Interviewer: The target is the molecular chaperone GrpE from Pseudonocardiaceae: MVMAWFRKDGTERGSAASDTDVHPLQQQVAVSSSGLRPEPGAPPPGTAEKTEADLERALADRQALIQMCLYALDRARSGGVVERLEEGLAAIGVQALRPDGERFDPARHEAGGAVPTEDPALDGVVAETEVTGFADHDRLLRAPIVTVYAKKNP

The starting minibinder is: LERELRLLRGLPREDQELIRELWERYFRENPSPEARRIFRRFVNYMSRIADRIRAMSREERRRFIRERHEFFVSFYGPYYRAQQ

Predicted structure:
């Protein structure tokens, strides 16, 4: 199971080539920080910097643990283990996504296959979630992989 | 796209080579931003199901990879064209 990952270039036009797709991005973005500010009126530096450093570390640890949970979910062979991992993730705002019955949206879903249908109302509708997706509050962590109804080719 | 192809390190090398060959053939024939987006989706999908692919025989893996690539091209093409 691969945990690395989705590109984060964020250039979306209804295409899911970026943050909402399964495509970890390793593009070496040369990020140049503009270093032009002293901040006047800052709180005592030691206190504010320590508090912000503690928060930044906690958020990074949280994200690392979430990724470990997703790794484990991909490999779990027991429904009981899956349920417990999903419950724990939900408790911290990481929600499972199973868009069965919704219209396929390439910005939020990844199609891995199709099932033929003769019902035109079903064309483009998610038939089944093959791999559960996850969002951290309103941020998509990984798109669900779904099977989509597709009109038969007469 | 080279960065997305590194995601495939969990696959046998011959399968990685097949996917690269598909990219070169497909993009050379269809050099568009849409073709690149479709192929990126395909690579990401393959990386997410690498364990299932490794459980297949060599012949099954090659057939599956080709069939899934064809599916991604046919399925996603209309979505990108419809946004024109």

Designer: All structures and effects here are computed, not measured by experiment.

Interviewer: Consider glutamate 4 to methionine with arginine 41 to lysine in the binder. Does that raise, lower, or preserve binding?

Designer: It lowers predicted binding. Lys41, on helix 3, keeps the hydrogen bond to the target's Pro106 backbone, but loses arginine's packing and its salt bridge to Glu110. The pose shifts, and binder Tyr76 loses its hydrogen bond to that glutamate. Position 4 makes no steady contact either way, so the shorter lysine is the likelier cause.

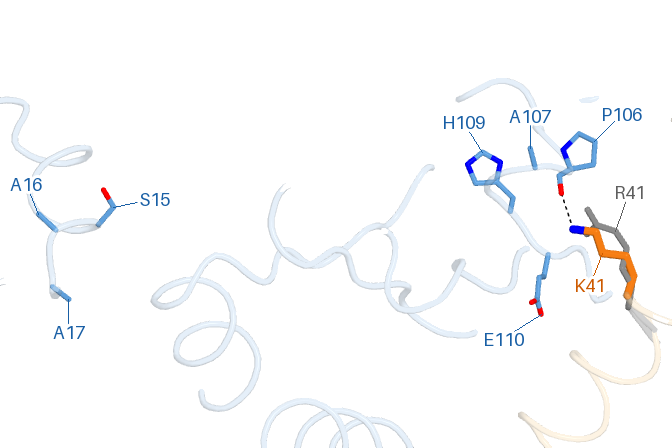
Arginine 41 to lysine, with the old side chain gray, the new one orange, and target residues including Pro106 and Glu110 blue. Only one of the repeated predictions is pictured each time, with dashes for its possible hydrogen bonds; the text counts only contacts that most of the models share.

Interviewer: Would arginine 48 to tyrosine with phenylalanine 71 to glutamine hurt how this binder sticks?

Designer: Yes, it's predicted to hurt badly. Arg48 originally hydrogen-bonds to the target's Ala143 backbone, while Phe71 lies across target residues Ala111 to Ala114. This variant can't be placed reliably, so its contacts are unknown.

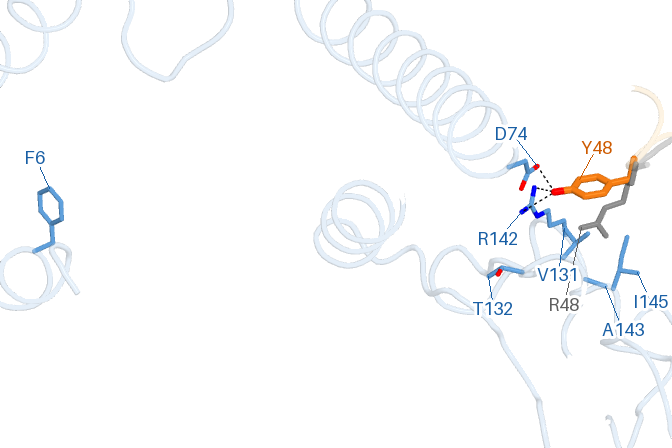
Arginine 48 to tyrosine, with target Arg142, Ala143 and Ile145.

Interviewer: Does phenylalanine 75 to serine favour binding or disfavour it?

Designer: Neither, the prediction suggests. The ring rests against target Phe104, Ala111 and Val148, whereas serine finds no steady partner. The binder sits differently, but the contacts don't explain why the loss is tolerated. The starting design remains our template.

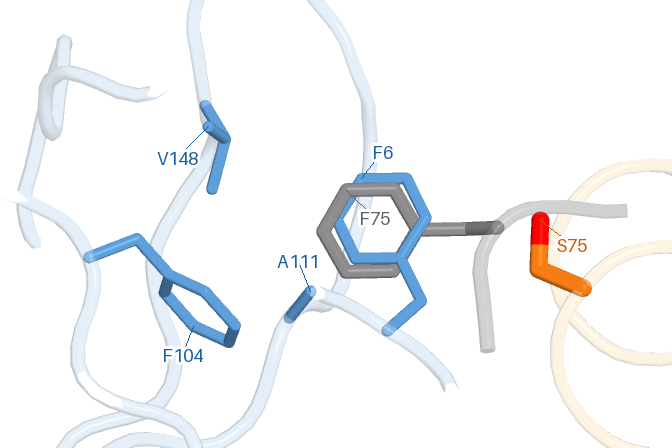
Phenylalanine 75 to serine, with target Phe104, Ala111 and Val148.

Interviewer: Say we change arginine 68 to lysine. Gain, loss, or no real change?

Designer: A predicted gain, and this becomes the template. Arg68, on helix 4, only grazes target Gly112. In a shifted pose, lysine hydrogen-bonds to that glycine's backbone, which may help anchor the helix.

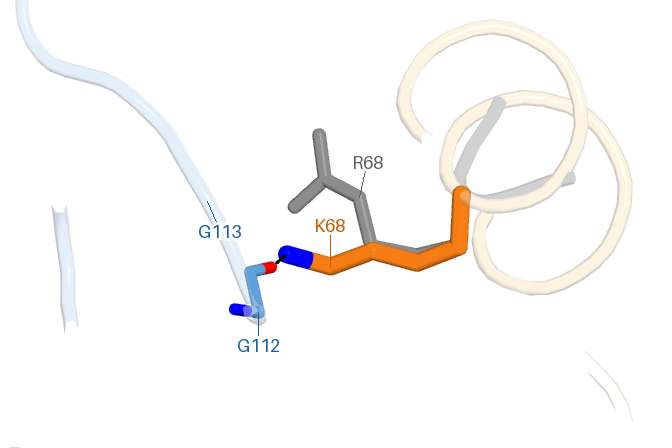
Arginine 68 to lysine, with target Gly112 and Gly113.

Interviewer: What is the expected affinity change for arginine 41 to valine with phenylalanine 72 to isoleucine?

Designer: A large decrease. Valine gives up the contacts with target Pro106 and Glu110, although binder Asn44 and Arg48 pick up the glutamate. Position 72 loses only a glancing touch on target Ala111, so I suspect position 41, though the substitutions aren't separated.

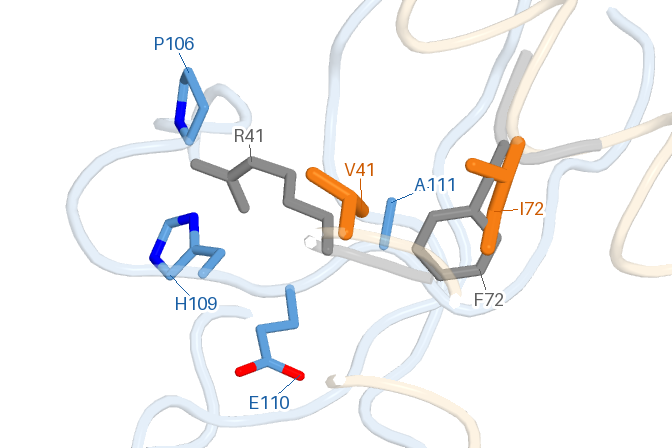
Arginine 41 to valine and phenylalanine 72 to isoleucine, with target Pro106, Glu110 and Ala111.

Interviewer: Consider arginine 48 to phenylalanine with tyrosine 76 to phenylalanine. Is binding raised, lowered, or preserved?

Designer: Sharply lowered, in the model. Both rings still lie against the target, but neither can donate the old hydrogen bond, from position 48 to target Ala143 or from 76 to target Ala111. Binder Asp51 also loses its salt bridge with target Arg75. Packing alone seems insufficient.

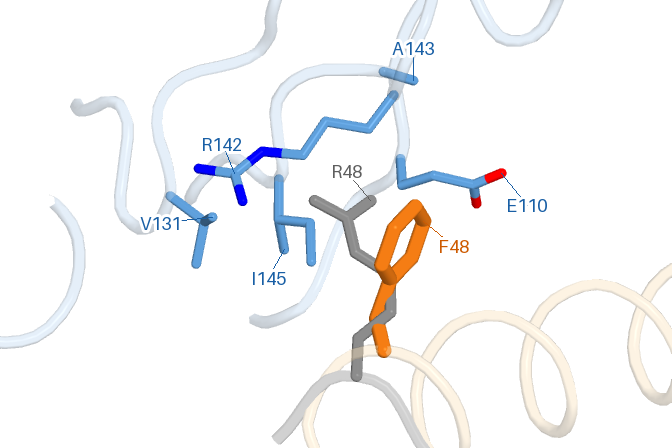
Arginine 48 to phenylalanine, with target Arg142, Ala143 and Ile145.

Interviewer: Would phenylalanine 71 to tyrosine with phenylalanine 75 to glutamine hurt binding?

Designer: Yes, a large loss is predicted. Tyr71 covers target Gly112 and Gly113 but not the flanking alanines, and Gln75 leaves the hydrophobic patch around target Phe104. As the pose shifts, binder Tyr45 reaches target Glu130, but binder Arg41 and Arg48 lose backbone hydrogen bonds.

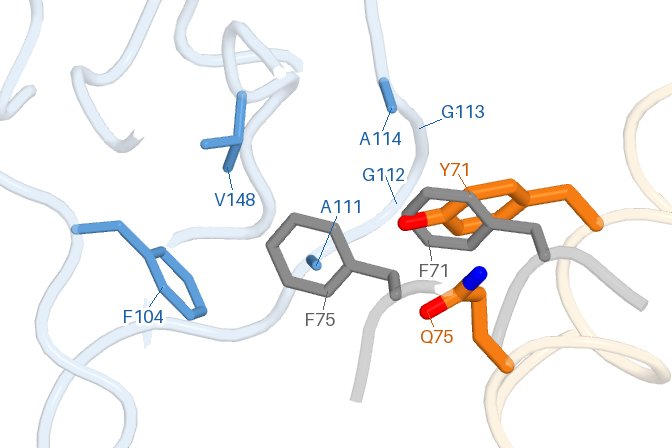
Phenylalanine 71 to tyrosine and phenylalanine 75 to glutamine, with target Phe104, Ala111 to Ala114 and Val148.

Interviewer: Does serine 74 to aspartate favour binding or disfavour it?

Designer: Neither, by the prediction. Neither side chain steadily touches the target, which probably explains why the added charge matters little. The template keeps serine.

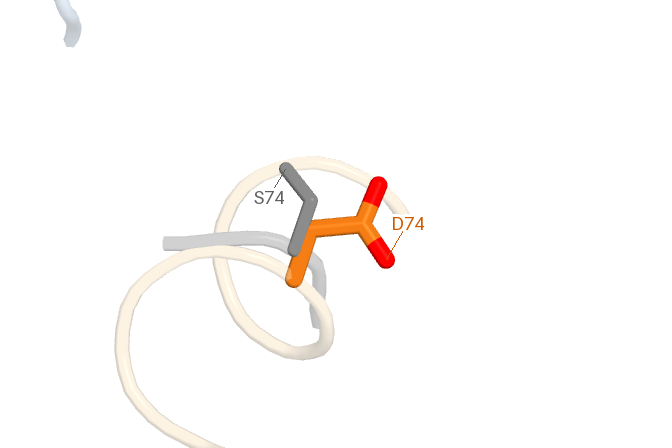
Serine 74 to aspartate, with no target residue near enough to draw.

Interviewer: Say we change phenylalanine 71 to lysine. Gain, loss, or no real change?

Designer: A large predicted loss. Lysine merely brushes target Ala114, and the pose shifts. The target's alanines and glycines here have little side-chain bulk, so a flat ring plausibly covers them better than a flexible, charged chain.

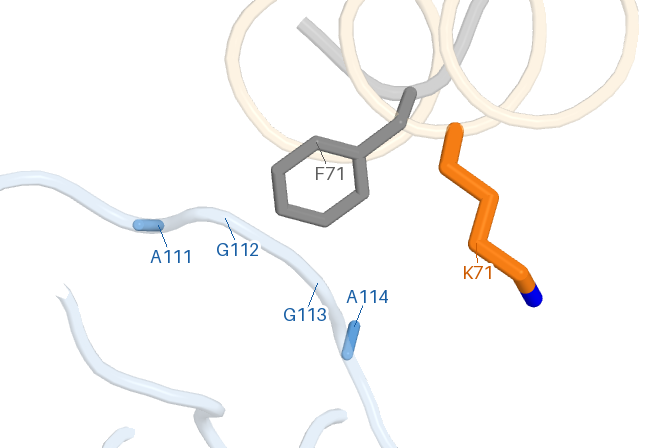
Phenylalanine 71 to lysine, with target Ala111, Gly112, Gly113 and Ala114.

Interviewer: What affinity change is expected for proline 78 to arginine with tyrosine 79 to valine?

Designer: An increase, and both join the template. Proline has no steady contact, whereas Arg78 forms a salt bridge with target Asp123 in a shifted pose. Val79 stays against target Pro106 but gives up Phe104. Removing a proline might also steady helix 4, though this variant can't apportion the credit.

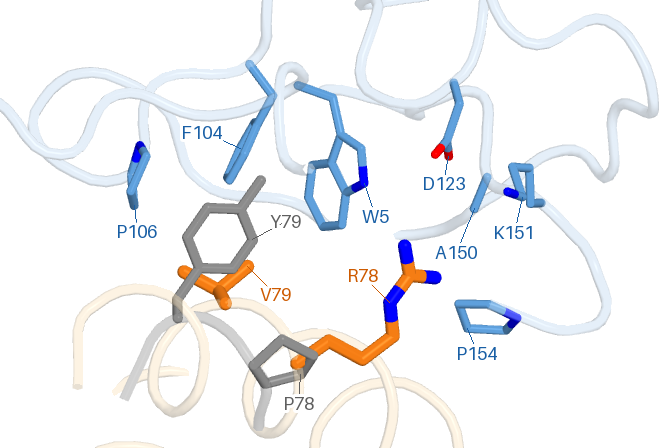
Proline 78 to arginine and tyrosine 79 to valine, with the old binder laid onto the new pose beside target Phe104, Pro106 and Asp123.

Interviewer: Consider tyrosine 76 to valine with glutamine 83 to tryptophan. Does that raise, lower, or preserve binding?

Designer: It greatly lowers modelled binding. Val76 loses the contact with target Phe104 and the hydrogen bond to Ala111. The pose shifts, and binder Arg41 loses its bonds to the target backbone at Pro106 and His109. Trp83 settles against that proline, apparently without compensating.

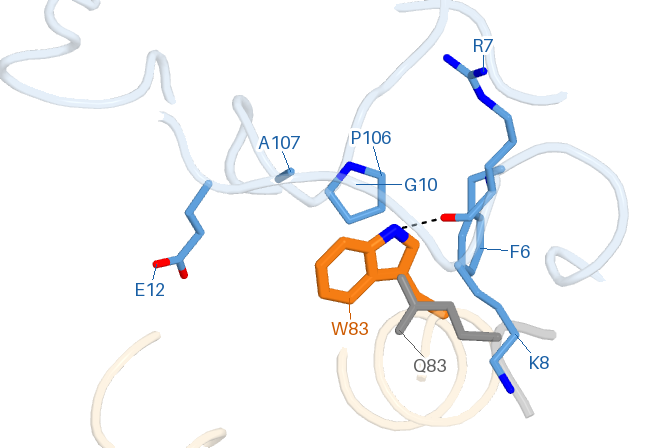
Glutamine 83 to tryptophan, with target residues including Pro106 and Ala107.

Interviewer: Would changing lysine 68 back to arginine hurt binding?

Designer: Yes, it's predicted to hurt considerably. Locally arginine looks attractive, keeping the bond to target Gly112 while adding packing and a salt bridge to Glu130. But the binder shifts, and its Arg41 and Arg48 lose their backbone hydrogen bonds. The local gain seems to cost more elsewhere.

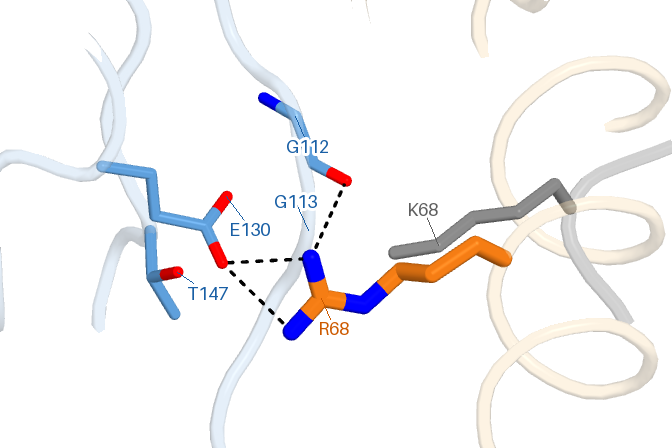
Lysine 68 to arginine, with target Gly112, Gly113 and Glu130.

Interviewer: Does arginine 48 to glutamine with phenylalanine 71 to valine favour binding or disfavour it?

Designer: It strongly disfavours predicted binding. Gln48 retains target Ile145 but loses Arg142 and the Ala143 hydrogen bond, while Val71 covers only target Gly113. Both replacements may be too short.

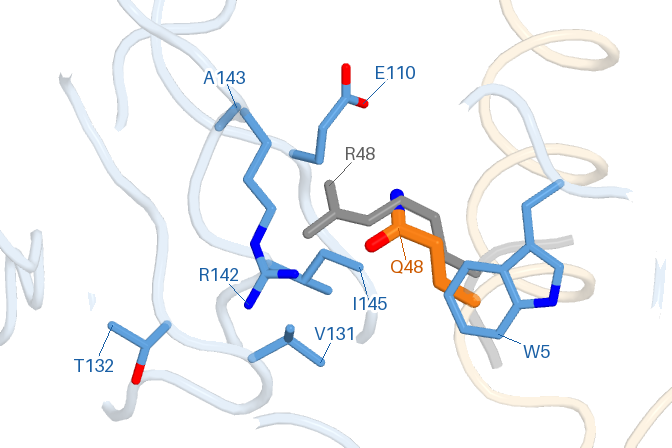
Arginine 48 to glutamine, with target Arg142, Ala143 and Ile145.

Interviewer: Say we introduce arginine 48 to phenylalanine with alanine 82 to asparagine. Gain, loss, or no real change?

Designer: A computed loss. Phe48 meets target Val2, Val131 and Ile145 and removes a positive charge beside target Arg142, but forfeits the Ala143 hydrogen bond. Position 82 has no steady contact either way, which suggests that bond is worth the charge repulsion.

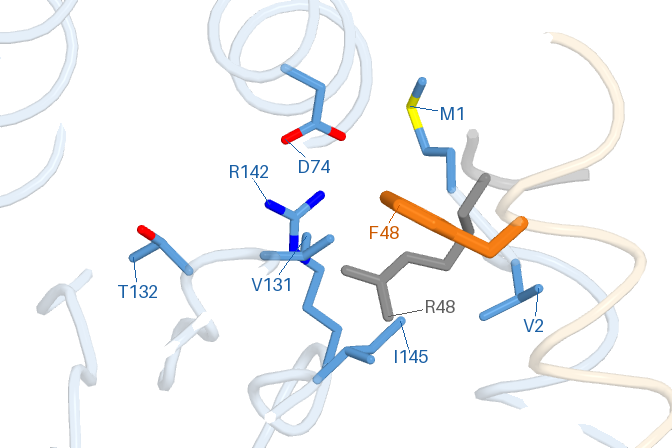
Arginine 48 to phenylalanine, with target Val2, Val131, Arg142 and Ile145.

Interviewer: What is the expected affinity change for phenylalanine 75 to leucine with glutamine 83 to lysine?

Designer: A large decrease. Leu75 leaves the target's Phe104 patch for Trp5, and binder Tyr76 no longer rests against target Ala111. Position 83 loses a faint contact with target Pro106. Since serine at 75 is tolerated in the starting design, losing the ring may not be the whole explanation.

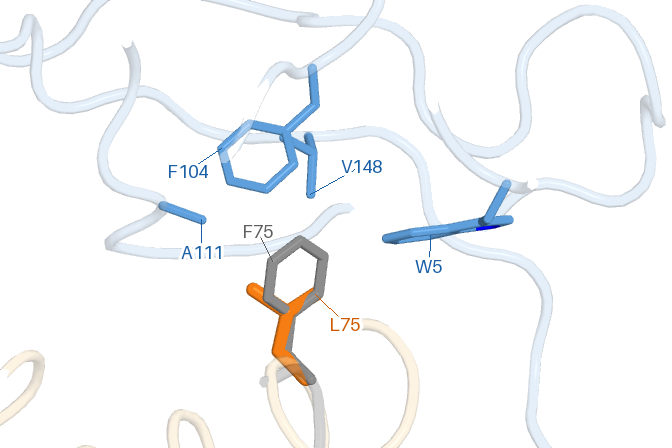
Phenylalanine 75 to leucine, with target Trp5, Phe104, Ala111 and Val148.

Interviewer: Consider tyrosine 45 to aspartate. Is binding raised, lowered, or preserved?

Designer: Lowered, in the prediction. Tyrosine spans target Gly112 and Ile145, which the short, charged aspartate hardly reaches. The pose shifts, breaking the links to target Ala143 and Arg75, so the ring may help position helix 3.

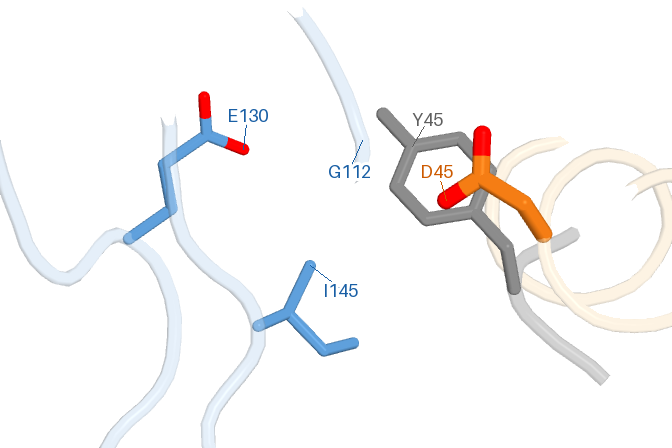
Tyrosine 45 to aspartate, with target Gly112, Glu130 and Ile145.

Interviewer: Would arginine 78 to glycine hurt how the binder sticks?

Designer: Yes, it's predicted to hurt. The salt bridge to target Asp123 disappears. That supports a contribution from arginine itself, although glycine may also loosen the helix.

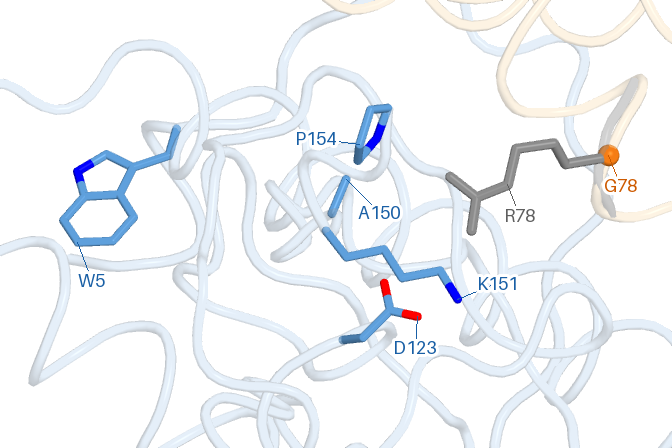
Arginine 78 to glycine, with target Asp123, Ala150 and Lys151.

Interviewer: Which design comes out best overall?

Designer: The template carrying arginine 68 to lysine, proline 78 to arginine and tyrosine 79 to valine. It is predicted to bind far better than the start, with a confidently modelled interface: LERELRLLRGLPREDQELIRELWERYFRENPSPEARRIFRRFVNYMSRIADRIRAMSREERRRFIREKHEFFVSFYGRVYRAQQ

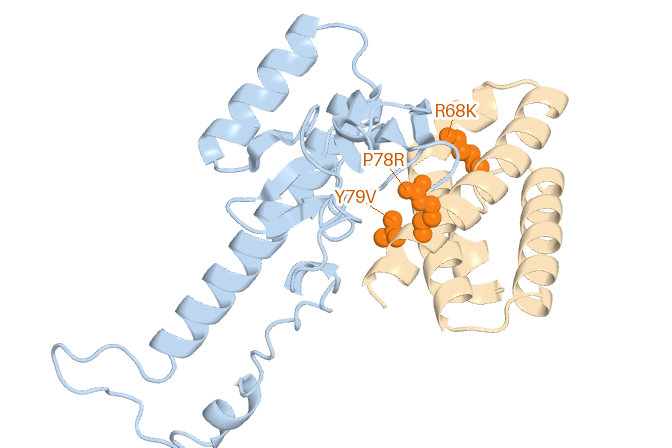
The final complex, with the target pale blue, the binder pale orange, and side chains that differ from the start as orange spheres.

Interviewer: What does this target want from a binder?

Designer: The predictions favour side chains that hydrogen-bond to its backbone: Arg41 to target Pro106 and His109, Arg48 to target Ala143, Lys68 to target Gly112, and Tyr76 to target Ala111. They also favour rings over its small residues, with binder Phe71 across the alanine and glycine stretch and Tyr45 against target Gly112 and Ile145. Binder Phe75 covers the hydrophobic patch, though the evidence for needing it is mixed. Salt bridges join binder Arg41, Asp51 and Arg78 to target Glu110, Arg75 and Asp123, respectively.

The predictions argue against lysine at 71, aspartate at 45 and arginine at 68. Replacing Arg41, Arg48 or Tyr76 also looks costly, though that evidence comes from paired substitutions. Be wary of any new contact that shifts the binder off its backbone hydrogen bonds.